Sequence variants of a minibinder against a Paenibacillus Sin domain-containing protein

The target is a Sin domain-containing protein from Paenibacillus.

Target sequence: MIGKRIQKLRQKKRLSLSELASRAGVAKSYLSSIERNIQHNPSIEFLHKIAVVLSVDIHNLIREEGQCEVEYLEKEWVQLVREVRASGLSIDEVRSCLSQYNSHA

Starting binder sequence: SLKLYIAIFRLLKRLARMFARHGGKHMERLLTLVVLYELMGRKVQQDIDELEAGEGKEKYSKKEVKQLKKLAKKFKKGRKRLVKVDKELQNQ

Predicted starting complex, target first:
């Protein structure tokens, strides 16, 4: 996740979000949306500006820690399924509701 | 049980935030979360309705009943919010 990578590197440099945005010459709101993963596809120009301020290679920003993150997401998903099953909700009810939602969307 | 419903709500909320930020990668899972918000909200409301009709199998304290009613509203609001997020992502 590029946004989380940027946030981690910014915090290591002890820069505020406002200060990074100012030094990089980017909109604070845009940087915030990237760090919070609301915006998923930052431009190469944006990444270059950020990399310069953070004193890192642009490839360091792009390189994912995706294996650990994917494993965490799957673990949380499995836990949700376990808890929902424990509540007594059946898979047939879920399938029926999904069918109805798709036909009315 | 109330504790179980709270745990489910917390997991739904956390996963909804994470999947919404990943957009197109997780669109099917977002829909499943919308459905789970709806169905769990119905299940909590069913517990409330059965309790008020004197047919409930679980004993809830007066304080717990209040929390169940708040939780039912939270499931409904959470569903509405997630539907809006999903619609916004489709407009991309």
């Amino acid at each position: 996740m590029i946004g989380k990578r940027i946030q981690k590197l910014r915090q290591k440099k002890r820069l505020s979000l406002s200060e990074l945005a100012s030094r990089a010459g980017v909109a604070k709101s845009y940087l915030s949306s990237i760090e919070r993963n609301i915006q998923h596809n930052p431009s190469i120009e944006f990444l270059h500006k950020i990399a310069v301020v953070l004193s890192v290679d642009i490839h360091n920003l792009i390189r994912e820690e995706g294996q650990c993150e994917v494993e965490y997401l799957e673990k949380e998903w499995v836990q949700l399924v376990r808890e929902v099953r424990a509540s007594g909700l059946s898979i047939d009810e879920v399938r029926s509701c999904l069918s109805q939602y798709n036909s009315h969307a | 049980s109330l504790k179980l419903y709270i745990a489910i709500f917390r997991l739904l909320k956390r996963l909804a935030r994470m999947f919404a930020r990943h957009g197109g990668k997780h669109m099917e899972r977002l829909l499943t979360l919308v459905v789970l918000y709806e169905l769990m909200g119905r299940k909590v409301q069913q517990d409330i309705d059965e309790l008020e009709a004197g047919e409930g199998k679980e004993k809830y304290s007066k304080k717990e009943v209040k929390q169940l009613k708040k939780l039912a509203k939270k499931f409904k609001k959470g569903r509405k919010r997630l539907v809006k997020v999903d619609k916004e992502l489709q407009n991309q």

All structures and outcomes here are computed predictions, and none has been checked by experiment.

1. L11→R, in binder helix 1, is predicted to bind far better than the starting design. The model cannot place the starting binder on the target with confidence, whereas R11 forms salt bridges with target E76 and E83 and lies against Q79, L80 and E83. A long cationic side chain between two carboxylates probably anchors the helix in a way leucine cannot. This variant becomes the baseline.

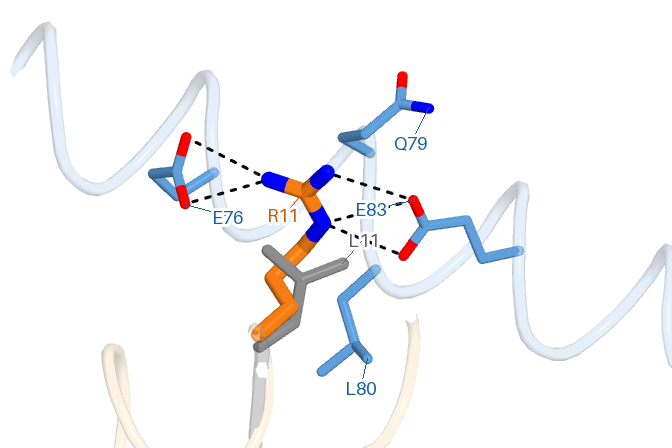
L11→R beside target E76, Q79, L80 and E83, with the old side chain in gray, the new one in orange and target residues in blue. Here and below, any dashes link polar atoms that lie close in one sampled model; the text counts only contacts that most of the models share.

2. V35→L, in helix 2, is inferior to the baseline by the score. Valine nestles among target V94, C97, L98 and Y101, while leucine reaches only C97 and L98. Binder V34, L39 and M40 also lose contact with target Y101, E93 and S87, respectively, suggesting that the longer side chain pushes this stretch of helix away. V35 stays.

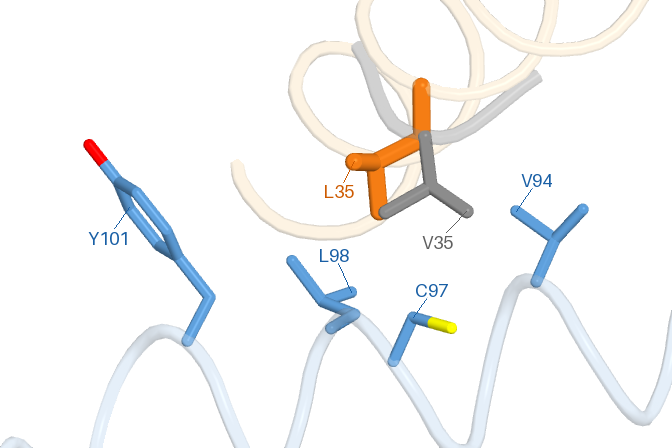
V35→L with target V94, C97, L98 and Y101.

3. M18→I, in helix 1, leaves predicted binding about the same. Both side chains rest on target Y72 and L73, so this patch seems to accept either a flexible or a branched hydrophobic residue. The baseline keeps M18.

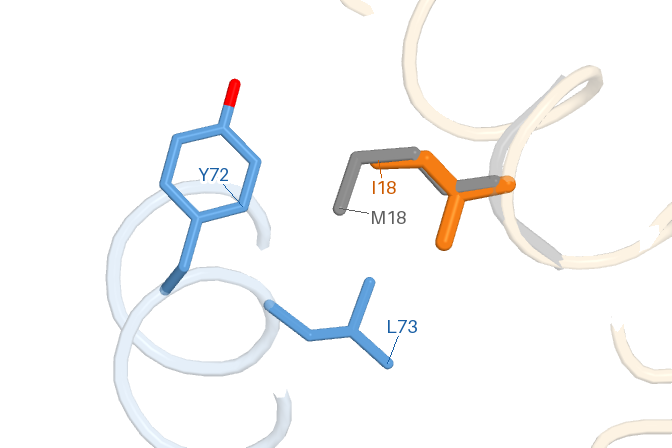
M18→I with target Y72 and L73.

4. L12→I + H26→Y, in helices 1 and 2, gives a variant that is more likely to bind, by the model. Binder residue 12 meets target L80 either way. H26 only grazes target L73, whereas Y26 sets its larger ring against it. Binder M18 gains target E69, while binder V35 and R79 lose their hold on target Y101. Better cover of L73 is a plausible cause, but neither edit is tested alone. Both enter the baseline.

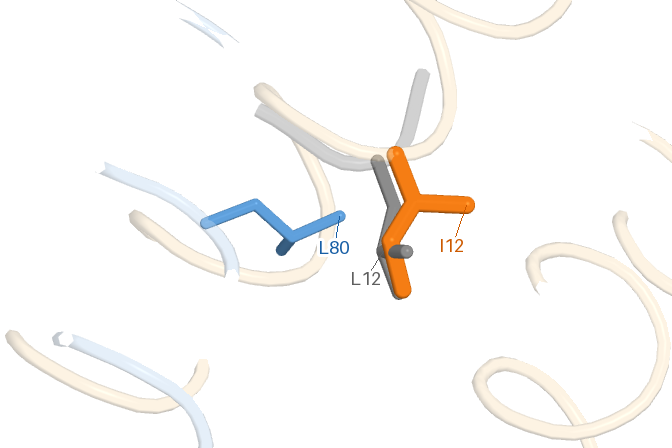
L12→I with target L80.

5. R29→V, in helix 2, is expected to hurt. Valine still touches target W77 but cannot make arginine's salt bridge to E74. Binder M18, F19 and Y26 lose contact with target E69, W77 and L73, respectively, and gains around target Y101 do not compensate. A short, uncharged side chain may leave this end of the interface less well supported. R29 is retained.

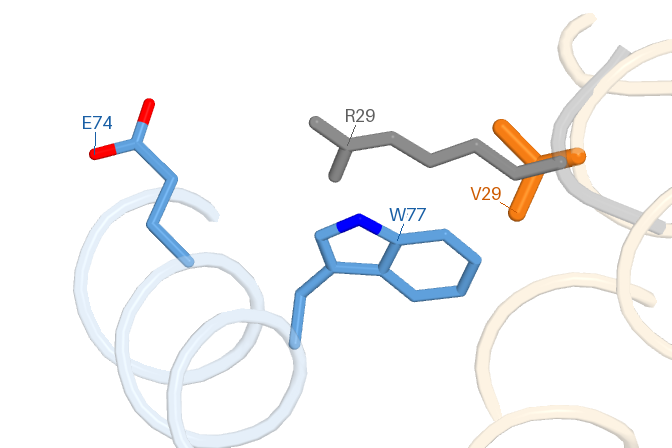
R29→V with target E74 and W77.

6. K43→M, in helix 2, is roughly level with the baseline by the score. Lysine lies along target S87 and loop residues G88 and L89, and methionine keeps all but G88. Binder M40 picks up target L89 as binder L39 releases target C97. The charge appears to matter little here, and the edit is not carried forward.

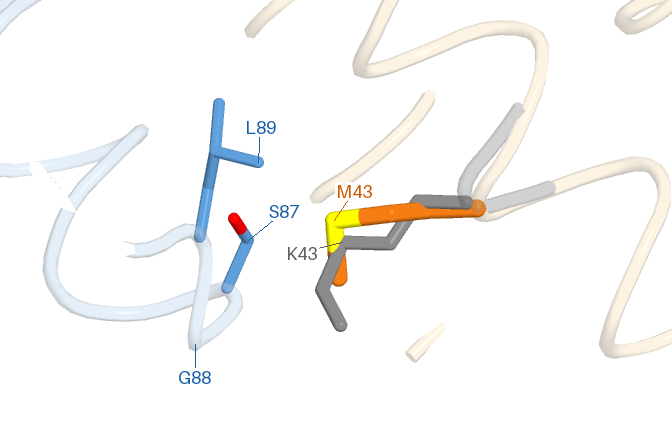
K43→M with target S87, G88 and L89.

7. Y26→I + L33→D, both in helix 2, is predicted to bind far worse. In the baseline, Y26 covers target L73 and L33 sits against target W77; the variant has no reliable docked arrangement. Putting a carboxylate against the tryptophan ring is the likelier problem, since burying charge is costly, but the two effects cannot be separated. Both edits are dropped.

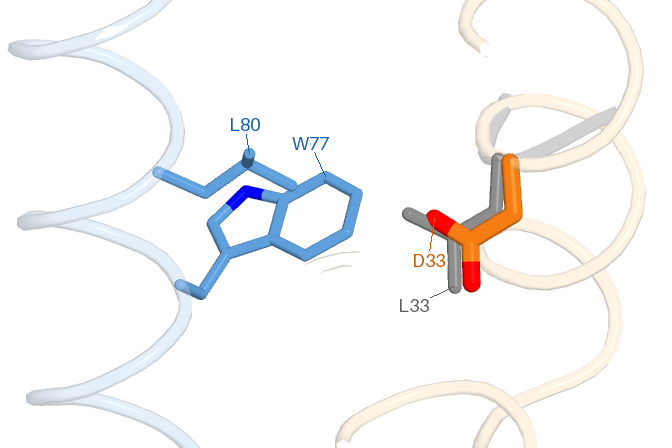
L33→D with target W77 and L80, with the variant laid onto the earlier design's pose.

8. M40→T, in helix 2, is expected neither to help nor to hurt. Methionine contacts target S87, while the shorter threonine just brushes L89. Binder V35 regains target Y101 and binder L39 loses target C97. Position 40 seems to contribute little, and the baseline is unchanged.

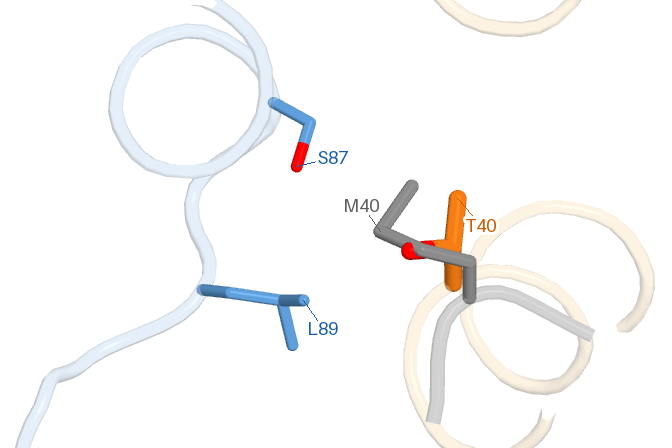
M40→T with target S87 and L89.

9. With L15→R in helix 1, the design is far less likely to bind, by the model. Leucine fits against target E76, W77 and L80, and with arginine the complex can no longer be modelled with confidence. Although E76 is close, this site is probably too enclosed and nonpolar for the same substitution that helps at binder position 11. L15 stays.

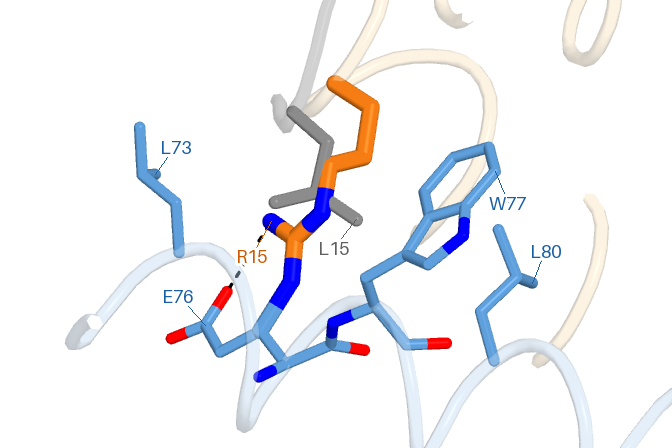
L15→R with target L73, E76, W77 and L80.

10. T32→E, in helix 2, is inferior by the score. Both residues contact target W77, and binder M40 gains target L89, so the contacts do not explain the decline. One possibility is that a negative charge is unwelcome beside the ring and its acidic neighbours. The edit is set aside.

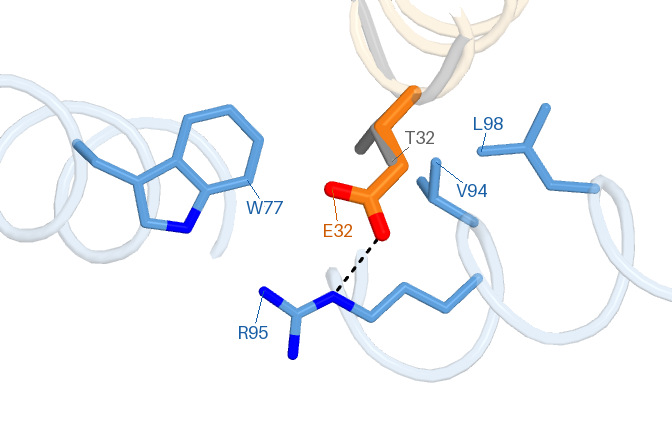
T32→E with target W77, V94, R95 and L98, with the old binder laid onto the new pose.

11. Y5→F, in helix 1, makes no clear difference to predicted binding. Either ring only skims target S87, so the tyrosine hydroxyl apparently adds little at this edge of the interface. Y5 remains.

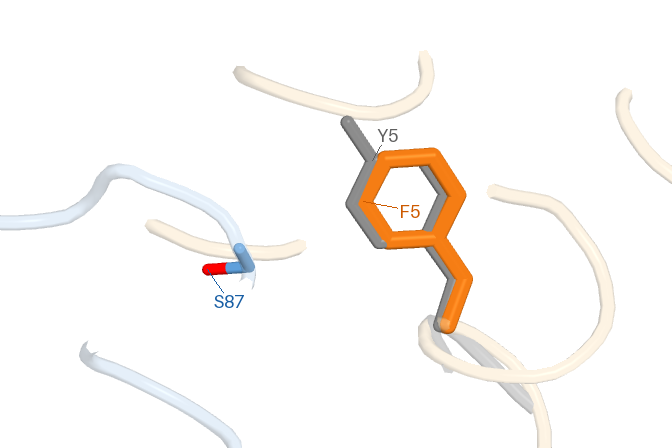
Y5→F with target S87.

12. I8→N, in helix 1, is predicted to bind worse. Asparagine keeps isoleucine's contacts with target E83 and V84 and adds a hydrogen bond to S87. Binder M40 gains target L89, but binder R11 no longer packs against target E83. The new bond may not repay the cost of stripping water from an amide next to V84. I8 is kept.

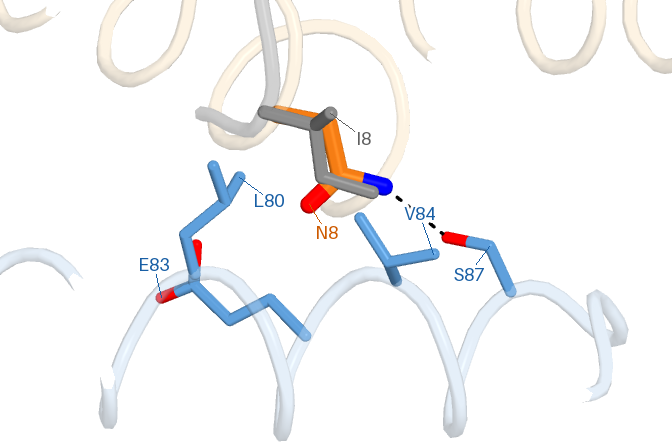
I8→N with target L80, E83, V84 and S87.

13. I8→A, at the same site, is about as likely to bind as the baseline, by the model. Alanine gives up isoleucine's packing and only lightly touches target L80 and E83, while binder M40 reaches target V84 and L89. Read with variant 12, this suggests that polarity here costs more than lost bulk. The baseline stands.

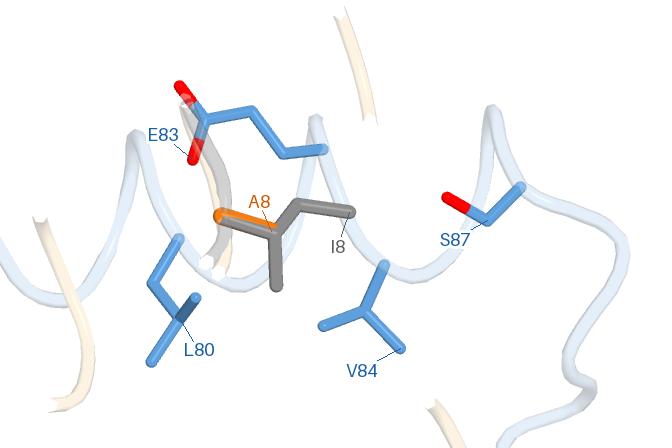
I8→A with target L80, E83, V84 and S87.

14. L31→K, in helix 2, is superior by the score. Leucine contacts target L98 and Y101, and lysine keeps only Y101. Binder D86, in helix 3, now rests against target Y101 and hydrogen bonds to it. Lysine may suit a partly exposed site, offering its carbon chain to the ring and its charge to water, and the added helix 3 contact could also contribute. K31 joins the baseline.

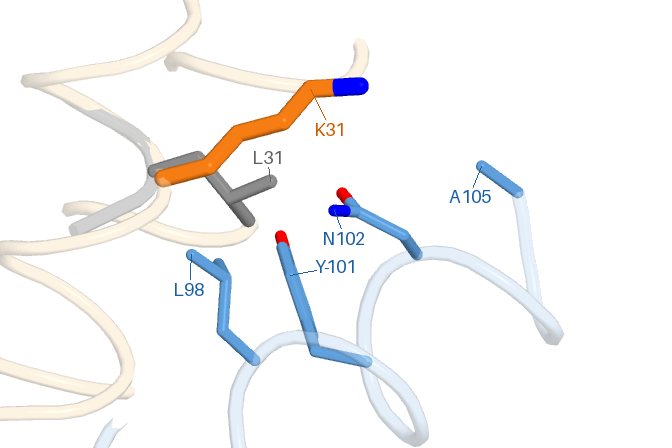
L31→K with target L98, Y101, N102 and A105.

15. R29→K + V34→I, both in helix 2, is predicted to bind about as well as the new baseline. K29 stays on target W77 without the salt bridge to E74, and I34 meets target Y101 as valine does. Binder H22 loses its hydrogen bond to target E69. Unless I34 masks a loss, length or positive charge at binder position 29 seems to matter more than the salt bridge itself. Neither edit is adopted.

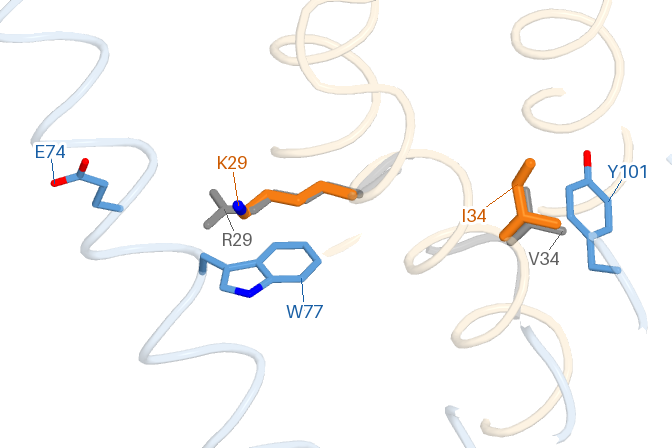
R29→K + V34→I with target E74, W77 and Y101.

16. L33→I, in helix 2, is essentially neutral by the score. Both isomers lie against target W77, consistent with a site that prefers a nonpolar side chain but tolerates different branching. L33 stays.

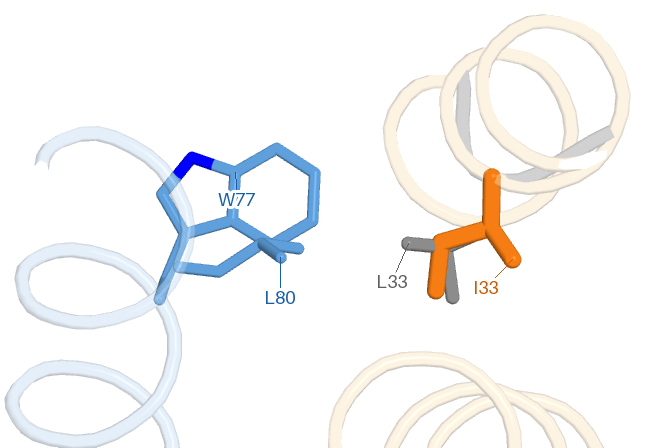
L33→I with target W77 and L80.

The best design overall is variant 14, which carries L11→R + L12→I + H26→Y + L31→K. It is predicted to bind far better than the start, and its interface is modelled with confidence.

Final binder sequence: SLKLYIAIFRRIKRLARMFARHGGKYMERLKTLVVLYELMGRKVQQDIDELEAGEGKEKYSKKEVKQLKKLAKKFKKGRKRLVKVDKELQNQ

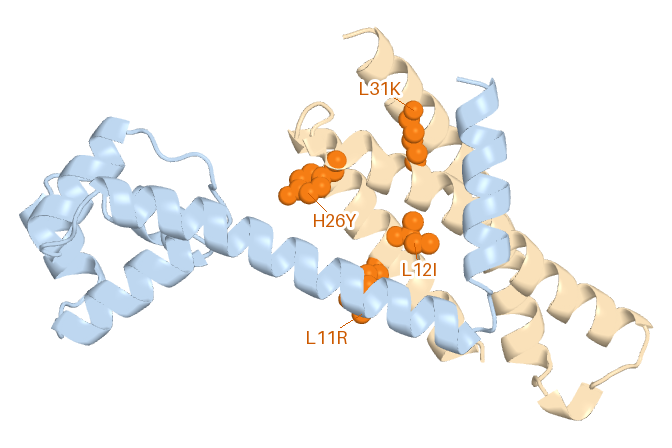
The whole final complex, with the target in pale blue, the binder in pale orange and the side chains that differ from the start as orange spheres.

Against this target, the predictions favor a nonpolar core bordered by positive charge. The clearest gain comes from binder R11, which bridges target E76 and E83. Binder R14, R21 and R29 pair with target E76, E69 and E74, respectively, and position 29 appears to prefer a long basic residue. In the core, binder I12, L15, F19, Y26, L33 and L36 cover the target strip of L73, W77, L80 and V84 with aliphatic and aromatic side chains. A compact valine at binder position 35 fits target V94, C97 and L98, while binder K31 and D86 engage target Y101.

The predictions disfavor arginine at binder position 15, glutamate at 32 and probably aspartate at 33, all of which put charge into nonpolar or neutral sites on target W77. They also disfavor asparagine at binder position 8, valine at 29 and the bulkier leucine at 35. Binder positions 5, 18, 40 and 43 tolerate the edits tried and appear to leave more freedom.